The target is a UrcA family protein from Sphingobium, or possibly one domain of it.

Target sequence: MLKTSLTGVALAALLLPIAATARTSNGDVLVTGEYRGETRSMTVALRDLDLRQDRAVNRAESRIRYAVKQVCDINSARELYEQRDYKACYDPAMDSAQNDLDQRISIARAT

Starting minibinder sequence: DFDFKNFDQSGFRELLELYKRENPNGEESARDYMIRMFKEYAKDATEDDKDLFLYILDQNQKELEAQ

Predicted starting complex, target first:
């Protein structure tokens, strides 16, 4: 009659494998910046970099900085209010991308 | 002169404009031209500088091929 207790088993098993797979696939970091309400995105390819090595981490960081500048600095901020808007885009985008990279570094160095 | 140690999209755009002026007939590919300019003007560049430079060329490859 109440064989629905099997539903509790299905809950836990289905979520974990998908999340783990999504975080480790491809090696690319998605850089997203919002400048004055417009969202731009750029992928950073990291697959050729062995993140166990500090030199490769430095190269990954350089690629990320290039991408953040690209999604936030469309027309060169010259006025103070444009510089303020650029920083409001740059800082969160850089923080998010660095957090993603840090997570990938930890995974690579734990295995 | 170009700053190959901190190469970015602005530097790429300037180098592409120089390519168009020096190669109006497309005799040298835009990618080959930019690599030659890096080799000639960035002789003290590190391997890290080269990695970023080549990465930026790859990110703009469709535009380089359209020249």
């Amino acid at each position: 009659m109440l064989k629905t207790s099997l539903t509790g088993v299905a809950l836990a098993a289905l979520l974990l494998p998908i999340a783990a797979t999504a975080r480790t696939s491809n090696g690319d970091v998605l850089v997203t910046g919002e400048y004055r309400g417009e969202t731009r995105s750029m992928t950073v390819a990291l697959r050729d970099l062995d993140l166990r090595q500090d030199r490769a981490v430095n190269r990954a960081e350089s690629r990320i900085r290039y991408a953040v500048k690209q999604v936030c600095d469309i027309n060169s901020a010259r006025e103070l209010y444009e510089q303020r808007d650029y920083k409001a885009c740059y800082d969160p985008a850089m923080d998010s991308a660095q957090n993603d990279l840090d997570q990938r570094i930890s995974i690579a160095r734990a295995t | 002169d170009f700053d190959f140690k901190n190469f970015d999209q602005s530097g790429f755009r300037e180098l592409l404009e120089l390519y168009k002026r020096e190669n109006p007939n497309g005799e040298e590919s835009a990618r080959d031209y930019m690599i030659r300019m890096f080799k000639e003007y960035a002789k003290d560049a590190t391997e890290d500088d080269k990695d970023l430079f080549l990465y930026i060329l790859d990110q703009n490859q469709k535009e380089l091929e359209a020249q």

All structures and changes in binding described here are computed predictions, not laboratory measurements.

The first candidate combines Leu52Ser and Gln59Met in the binder's third helix, and is predicted to be severely damaging. In the starting design, Leu52 rests against the target's Ser62, and Gln59 against the target's Tyr66. Serine offers less nonpolar surface than leucine, and methionine lacks glutamine's amide. The candidate cannot be placed reliably on the target, and either change could be responsible.

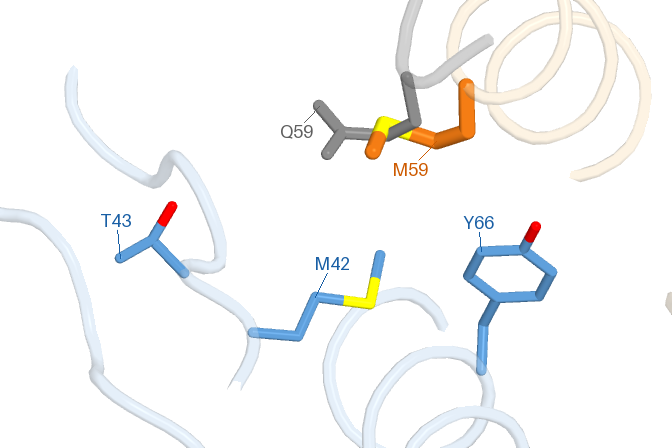
Gln59Met near the target's Met42, Thr43 and Tyr66, with the old side chain in gray, the new one in orange and target residues in blue. Here and below, any dashes link polar atoms that lie close in one sampled model; the text counts only contacts that most of the models share.

Leu52Tyr, made alone on the starting design, is predicted to be highly damaging. The tyrosine keeps the contact with the target's Ser62 and also reaches its Tyr66, while binder Asp48 gains a salt bridge to target Arg55. However, binder Tyr55 loses its hydrogen bond to the backbone of target Ala45. The bulkier ring may shift the helix enough to trade a valuable bond for less useful contacts.

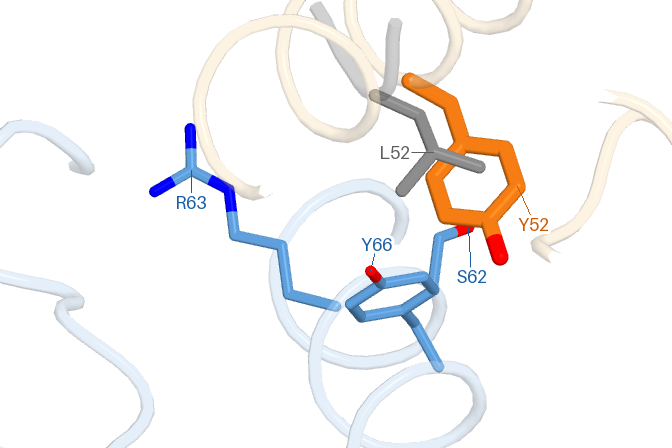
Leu52Tyr with the target's Ser62, Arg63 and Tyr66.

For Glu47Asn with Tyr55Asn, the prediction is severe damage. Binder Glu47 only grazes the target's Arg59, whereas Tyr55 lies against the target's Arg63 and Tyr66 as well as bonding to Ala45. Asparagine can form hydrogen bonds but is probably too short to fill this role. No dependable binding mode emerges, and the effects of the two changes cannot be separated.

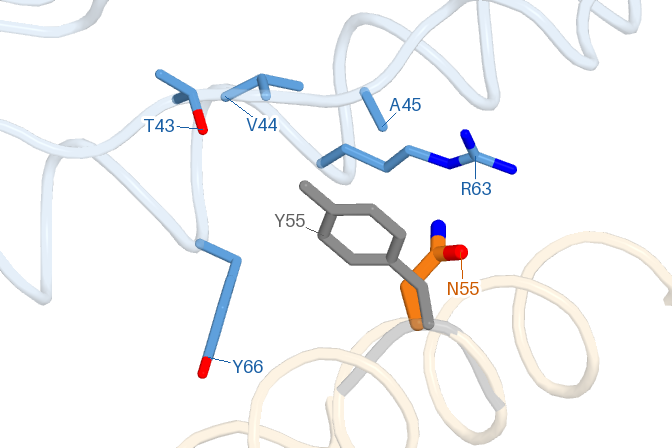
Tyr55Asn, with the variant overlaid on the earlier design's pose, beside the target's Thr43, Val44, Ala45, Arg63 and Tyr66.

Tyr55Met by itself is also predicted to be very damaging. Methionine is long and nonpolar, but it has neither a flat ring to lay against the target's Arg63 and Tyr66 nor a hydroxyl to offer the Ala45 backbone. The position of the binder becomes uncertain, which suggests that hydrophobic bulk is not enough here.

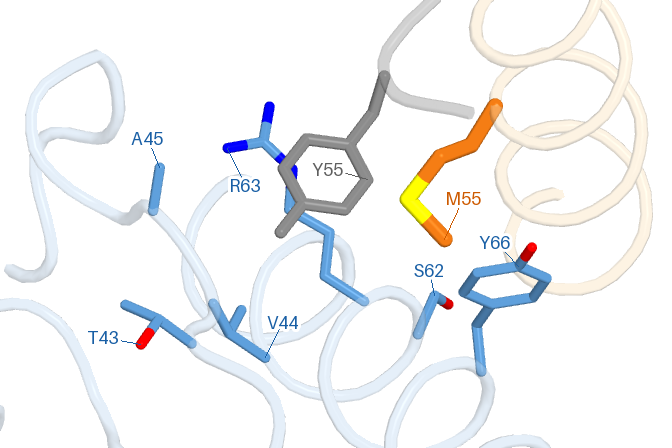
Tyr55Met among the target's Thr43, Val44, Ala45, Ser62, Arg63 and Tyr66.

The next candidate pairs Glu47Arg with Ile56Met, and is predicted to be strongly damaging. The first change puts a positive charge near the target's Arg59, where repulsion is plausible. The second replaces a branched side chain resting on the target's Tyr66 with a more flexible one. Either could explain why the complex no longer has a well-defined arrangement.

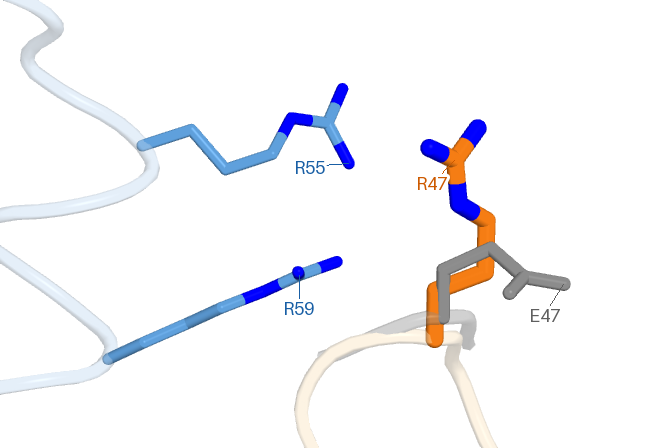
Glu47Arg near the target's Arg55 and Arg59.

Heavy damage is predicted for Asp51Tyr. Binder Asp51 lies against the target's Arg59 and forms a salt bridge with its Arg63, although it is also close to the like charge of the target's Asp48. Tyrosine would remove that repulsion, but it gives up the salt bridge and needs much more room. The candidate finds no convincing placement, suggesting that a small acid suits this arginine-rich patch better.

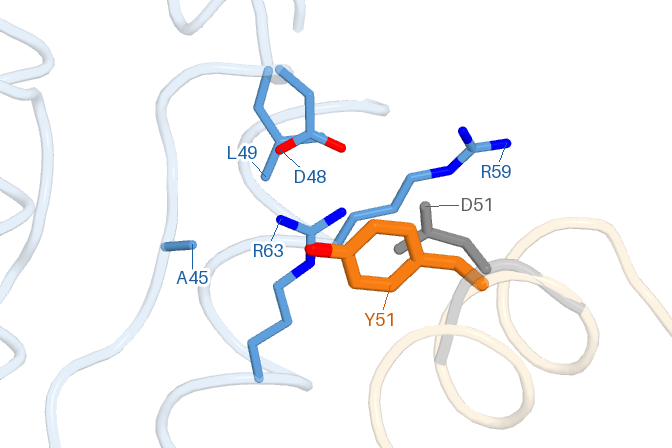
Asp51Tyr, with the variant overlaid on the earlier design's pose, beside the target's Ala45, Asp48, Leu49, Arg59 and Arg63.

Together, Tyr55His and Gln59Phe are predicted to be severely damaging. Both changes supply rings where the original residues touch the target's Tyr66. Histidine, however, has a shorter reach than tyrosine and may miss the target's Ala45 backbone, while phenylalanine may crowd the space that glutamine occupied. Without a trustworthy model of the complex, these remain possibilities.

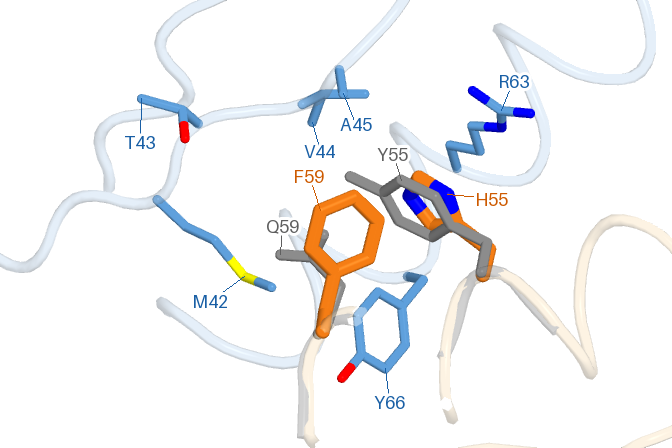
Tyr55His and Gln59Phe, with the variant overlaid on the earlier design's pose, beside the target's Met42, Thr43, Val44, Ala45, Arg63 and Tyr66.

Asp51Asn with Gln59Met is predicted to be highly damaging and leaves the binding mode unresolved. Asparagine nearly matches aspartate in shape but has no charge to pair with the target's Arg63. This would fit a need for an acid at binder position 51, although the methionine, which replaces a contact partner of target Tyr66, may contribute too. The starting design remains the working design.

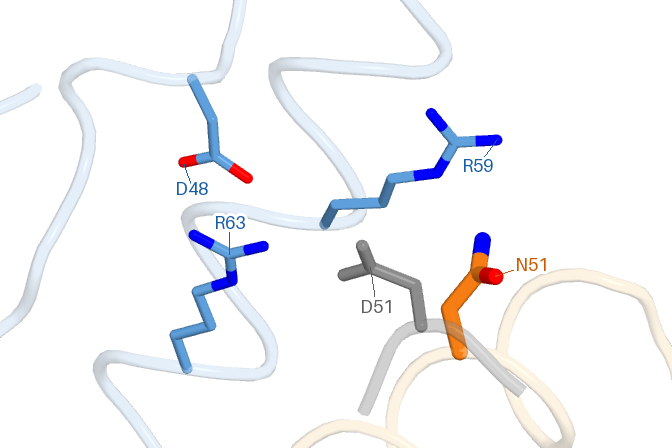
Asp51Asn with the target's Asp48, Arg59 and Arg63.

Asp1Gln, in the loop at the binder's amino terminus, is predicted to be advantageous. Neither residue makes a persistent contact with the target, so the contacts do not explain the gain, though removing a negative charge could act indirectly. The change is carried forward into the working design.

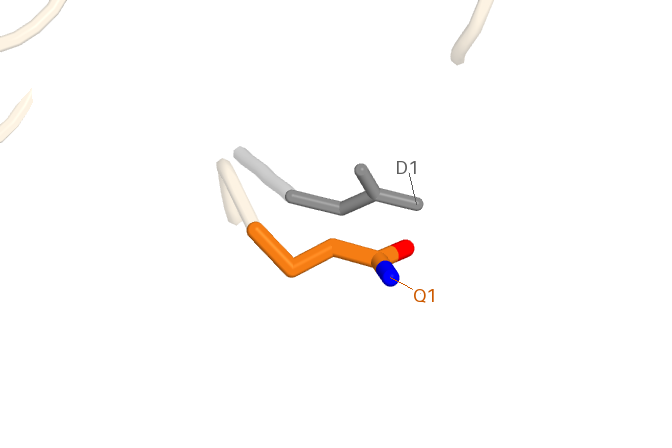
Asp1Gln, with no target residue near enough to be drawn.

On this new background, Asp51Glu with Tyr55Phe is predicted to be very damaging. Glu51 keeps the aspartate's contacts, including the salt bridge to the target's Arg63. Phe55 still lies against the target's Arg63 and Tyr66 and now touches its Val44, while binder Gln59 reaches target Met42. What disappears is the hydrogen bond to target Ala45, for which phenylalanine has no hydroxyl. That loss is a plausible cause, but a cost from the longer acid cannot be excluded.

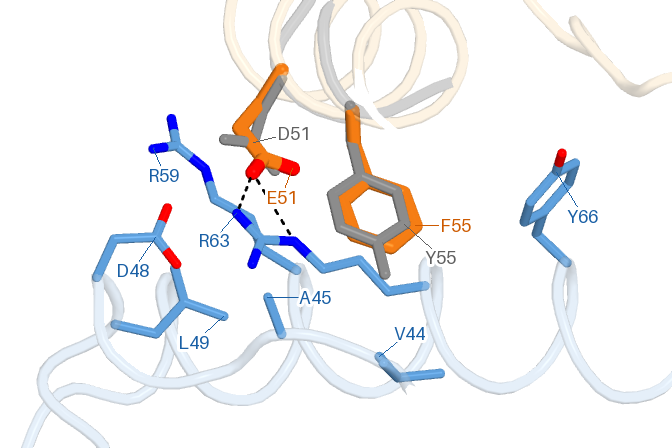
Tyr55Phe and Asp51Glu with the target's Val44, Ala45, Asp48, Leu49, Arg59, Arg63 and Tyr66.

Phe38His, in the binder's second helix, is predicted to be damaging. Neither side chain engages the target consistently, so the interface offers no explanation. A more polar ring may support the binder's own fold less well.

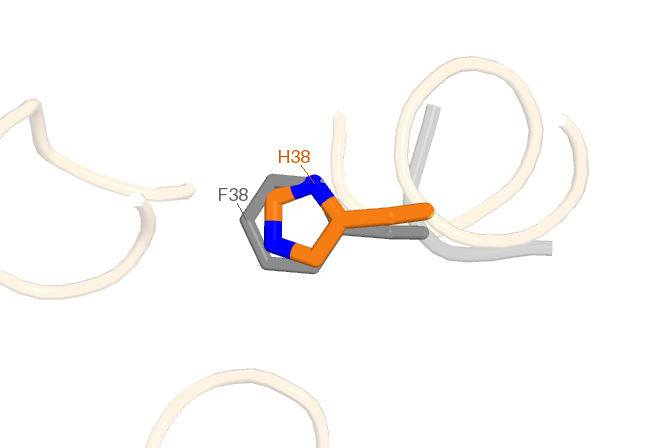
Phe38His, with no target residue within drawing range.

The prediction for Gln9Glu with Gly11Lys, both in the binder's first helix, is strongly damaging. Like glutamine, Glu9 forms a hydrogen bond with the target's Tyr66 and touches its Gln70, and position 11 has no lasting target contact before or after. The contacts thus leave the result unexplained, and either the new charges or the loss of glycine's backbone freedom could matter.

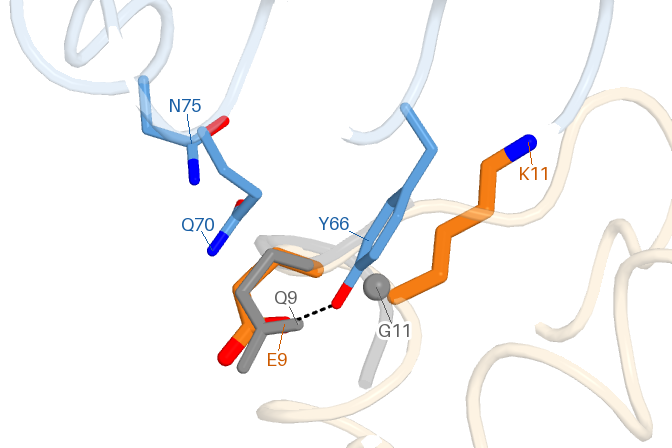
Gln9Glu and Gly11Lys with the target's Tyr66, Gln70 and Asn75.

With Tyr55Ser, severe damage is predicted. Serine keeps a hydroxyl but holds it close to the binder's backbone, probably out of reach of the target's Ala45, and has no ring to cover the target's Arg63 and Tyr66. The binder no longer settles into a reliable position. Taken with the other replacements of Tyr55, this suggests that the site needs ring and hydroxyl together.

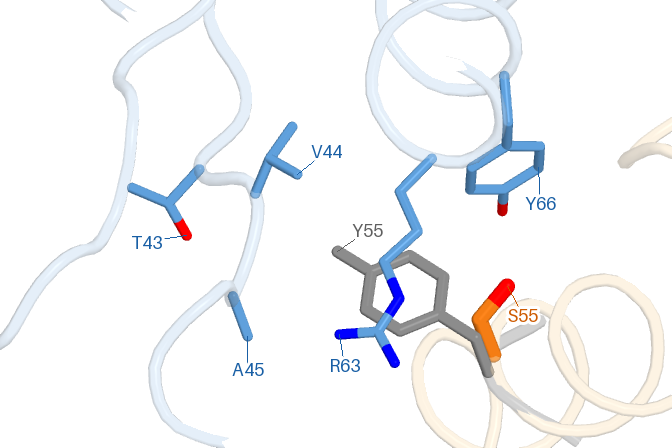
Tyr55Ser, with the variant overlaid on the earlier design's pose, beside the target's Thr43, Val44, Ala45, Arg63 and Tyr66.

Phe2Ile with Tyr41His is predicted to be advantageous. Position 2 lies in the binder's terminal loop and position 41 in its second helix, and neither holds a stable contact with the target in either form. The smaller side chains may alter how the binder folds, but the contacts give no reason for the gain, and neither change can be credited alone. Both join Asp1Gln in the working design.

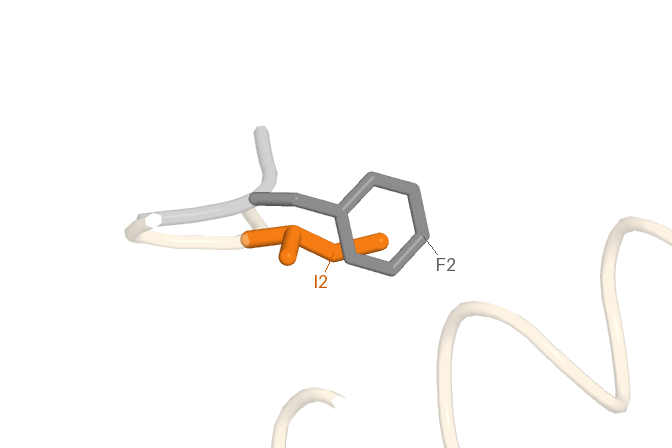
Phe2Ile, with no target residue close enough to appear.

Asp51Gly is predicted to be highly damaging. In the working design, binder Asp51 now forms salt bridges with both Arg59 and Arg63 of the target. Glycine keeps none of the aspartate's contacts, and the hydrogen bond from binder Tyr55 to target Ala45 is lost as well. The aspartate may therefore help hold the tyrosine in register, although glycine could also weaken the helix itself.

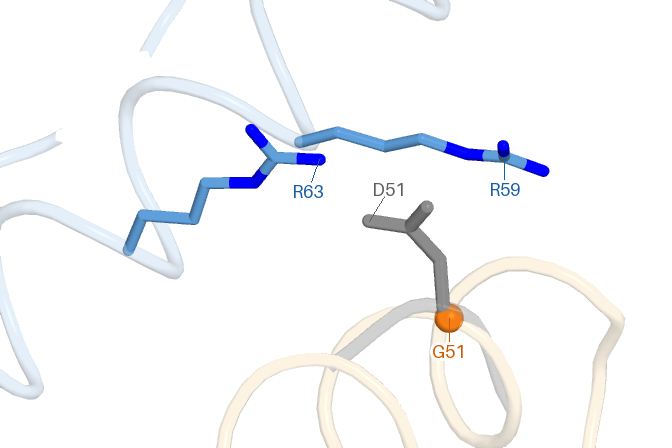
Asp51Gly with the target's Arg59 and Arg63.

Changing the binder's Asp48, in Asp48Tyr, is predicted to be damaging. The aspartate forms a salt bridge with the target's Arg59, whereas the tyrosine lies against the target's Tyr86, Lys87 and Tyr90, with the binder in a different pose. Losing the charge pair may loosen the original arrangement, and the new contacts apparently do not compensate.

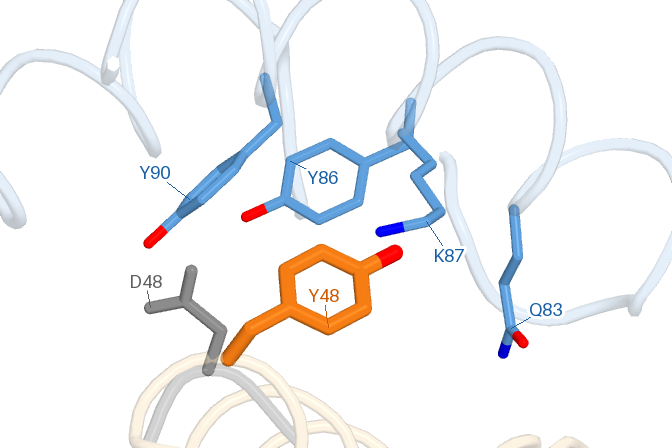
Asp48Tyr, with the old binder overlaid on the new pose, beside the target's Gln83, Tyr86, Lys87 and Tyr90.

The best design overall carries Asp1Gln, Phe2Ile and Tyr41His. Its modelled interface is well defined, and the changes together are predicted to be strongly advantageous relative to the start, although none makes steady contact with the target.

Final sequence: QIDFKNFDQSGFRELLELYKRENPNGEESARDYMIRMFKEHAKDATEDDKDLFLYILDQNQKELEAQ

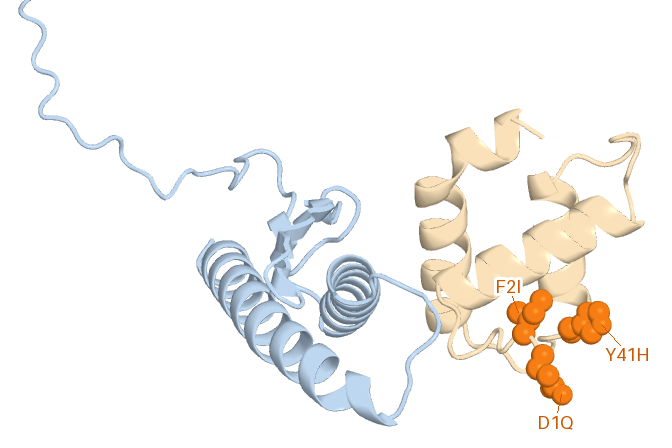
The final complex, with the target in pale blue, the binder in pale orange and side chains that differ from the start as orange spheres.

Against this target, the predictions favor a helix that presents acids to Arg59 and Arg63 and fits closely around Tyr66. On the binder, this means aspartates at positions 48 and 51, and a tyrosine at 55 that combines ring contacts with a hydrogen bond to the target's Ala45 backbone. Leucine is preferred to a bulky ring at 52. Binder Ile56 and Gln59 rest on target Tyr66, and Gln9 forms a hydrogen bond with it, though these were changed only in pairs. Binder Asp8, never varied, forms a salt bridge with target Lys69.

The predictions argue against removing the acids at 48 and 51, replacing Tyr55, or gaining contacts at the expense of its hydrogen bond. They favor preserving this interface and seeking gains outside it, with care, since a position such as binder Phe38 can matter without a steady target contact.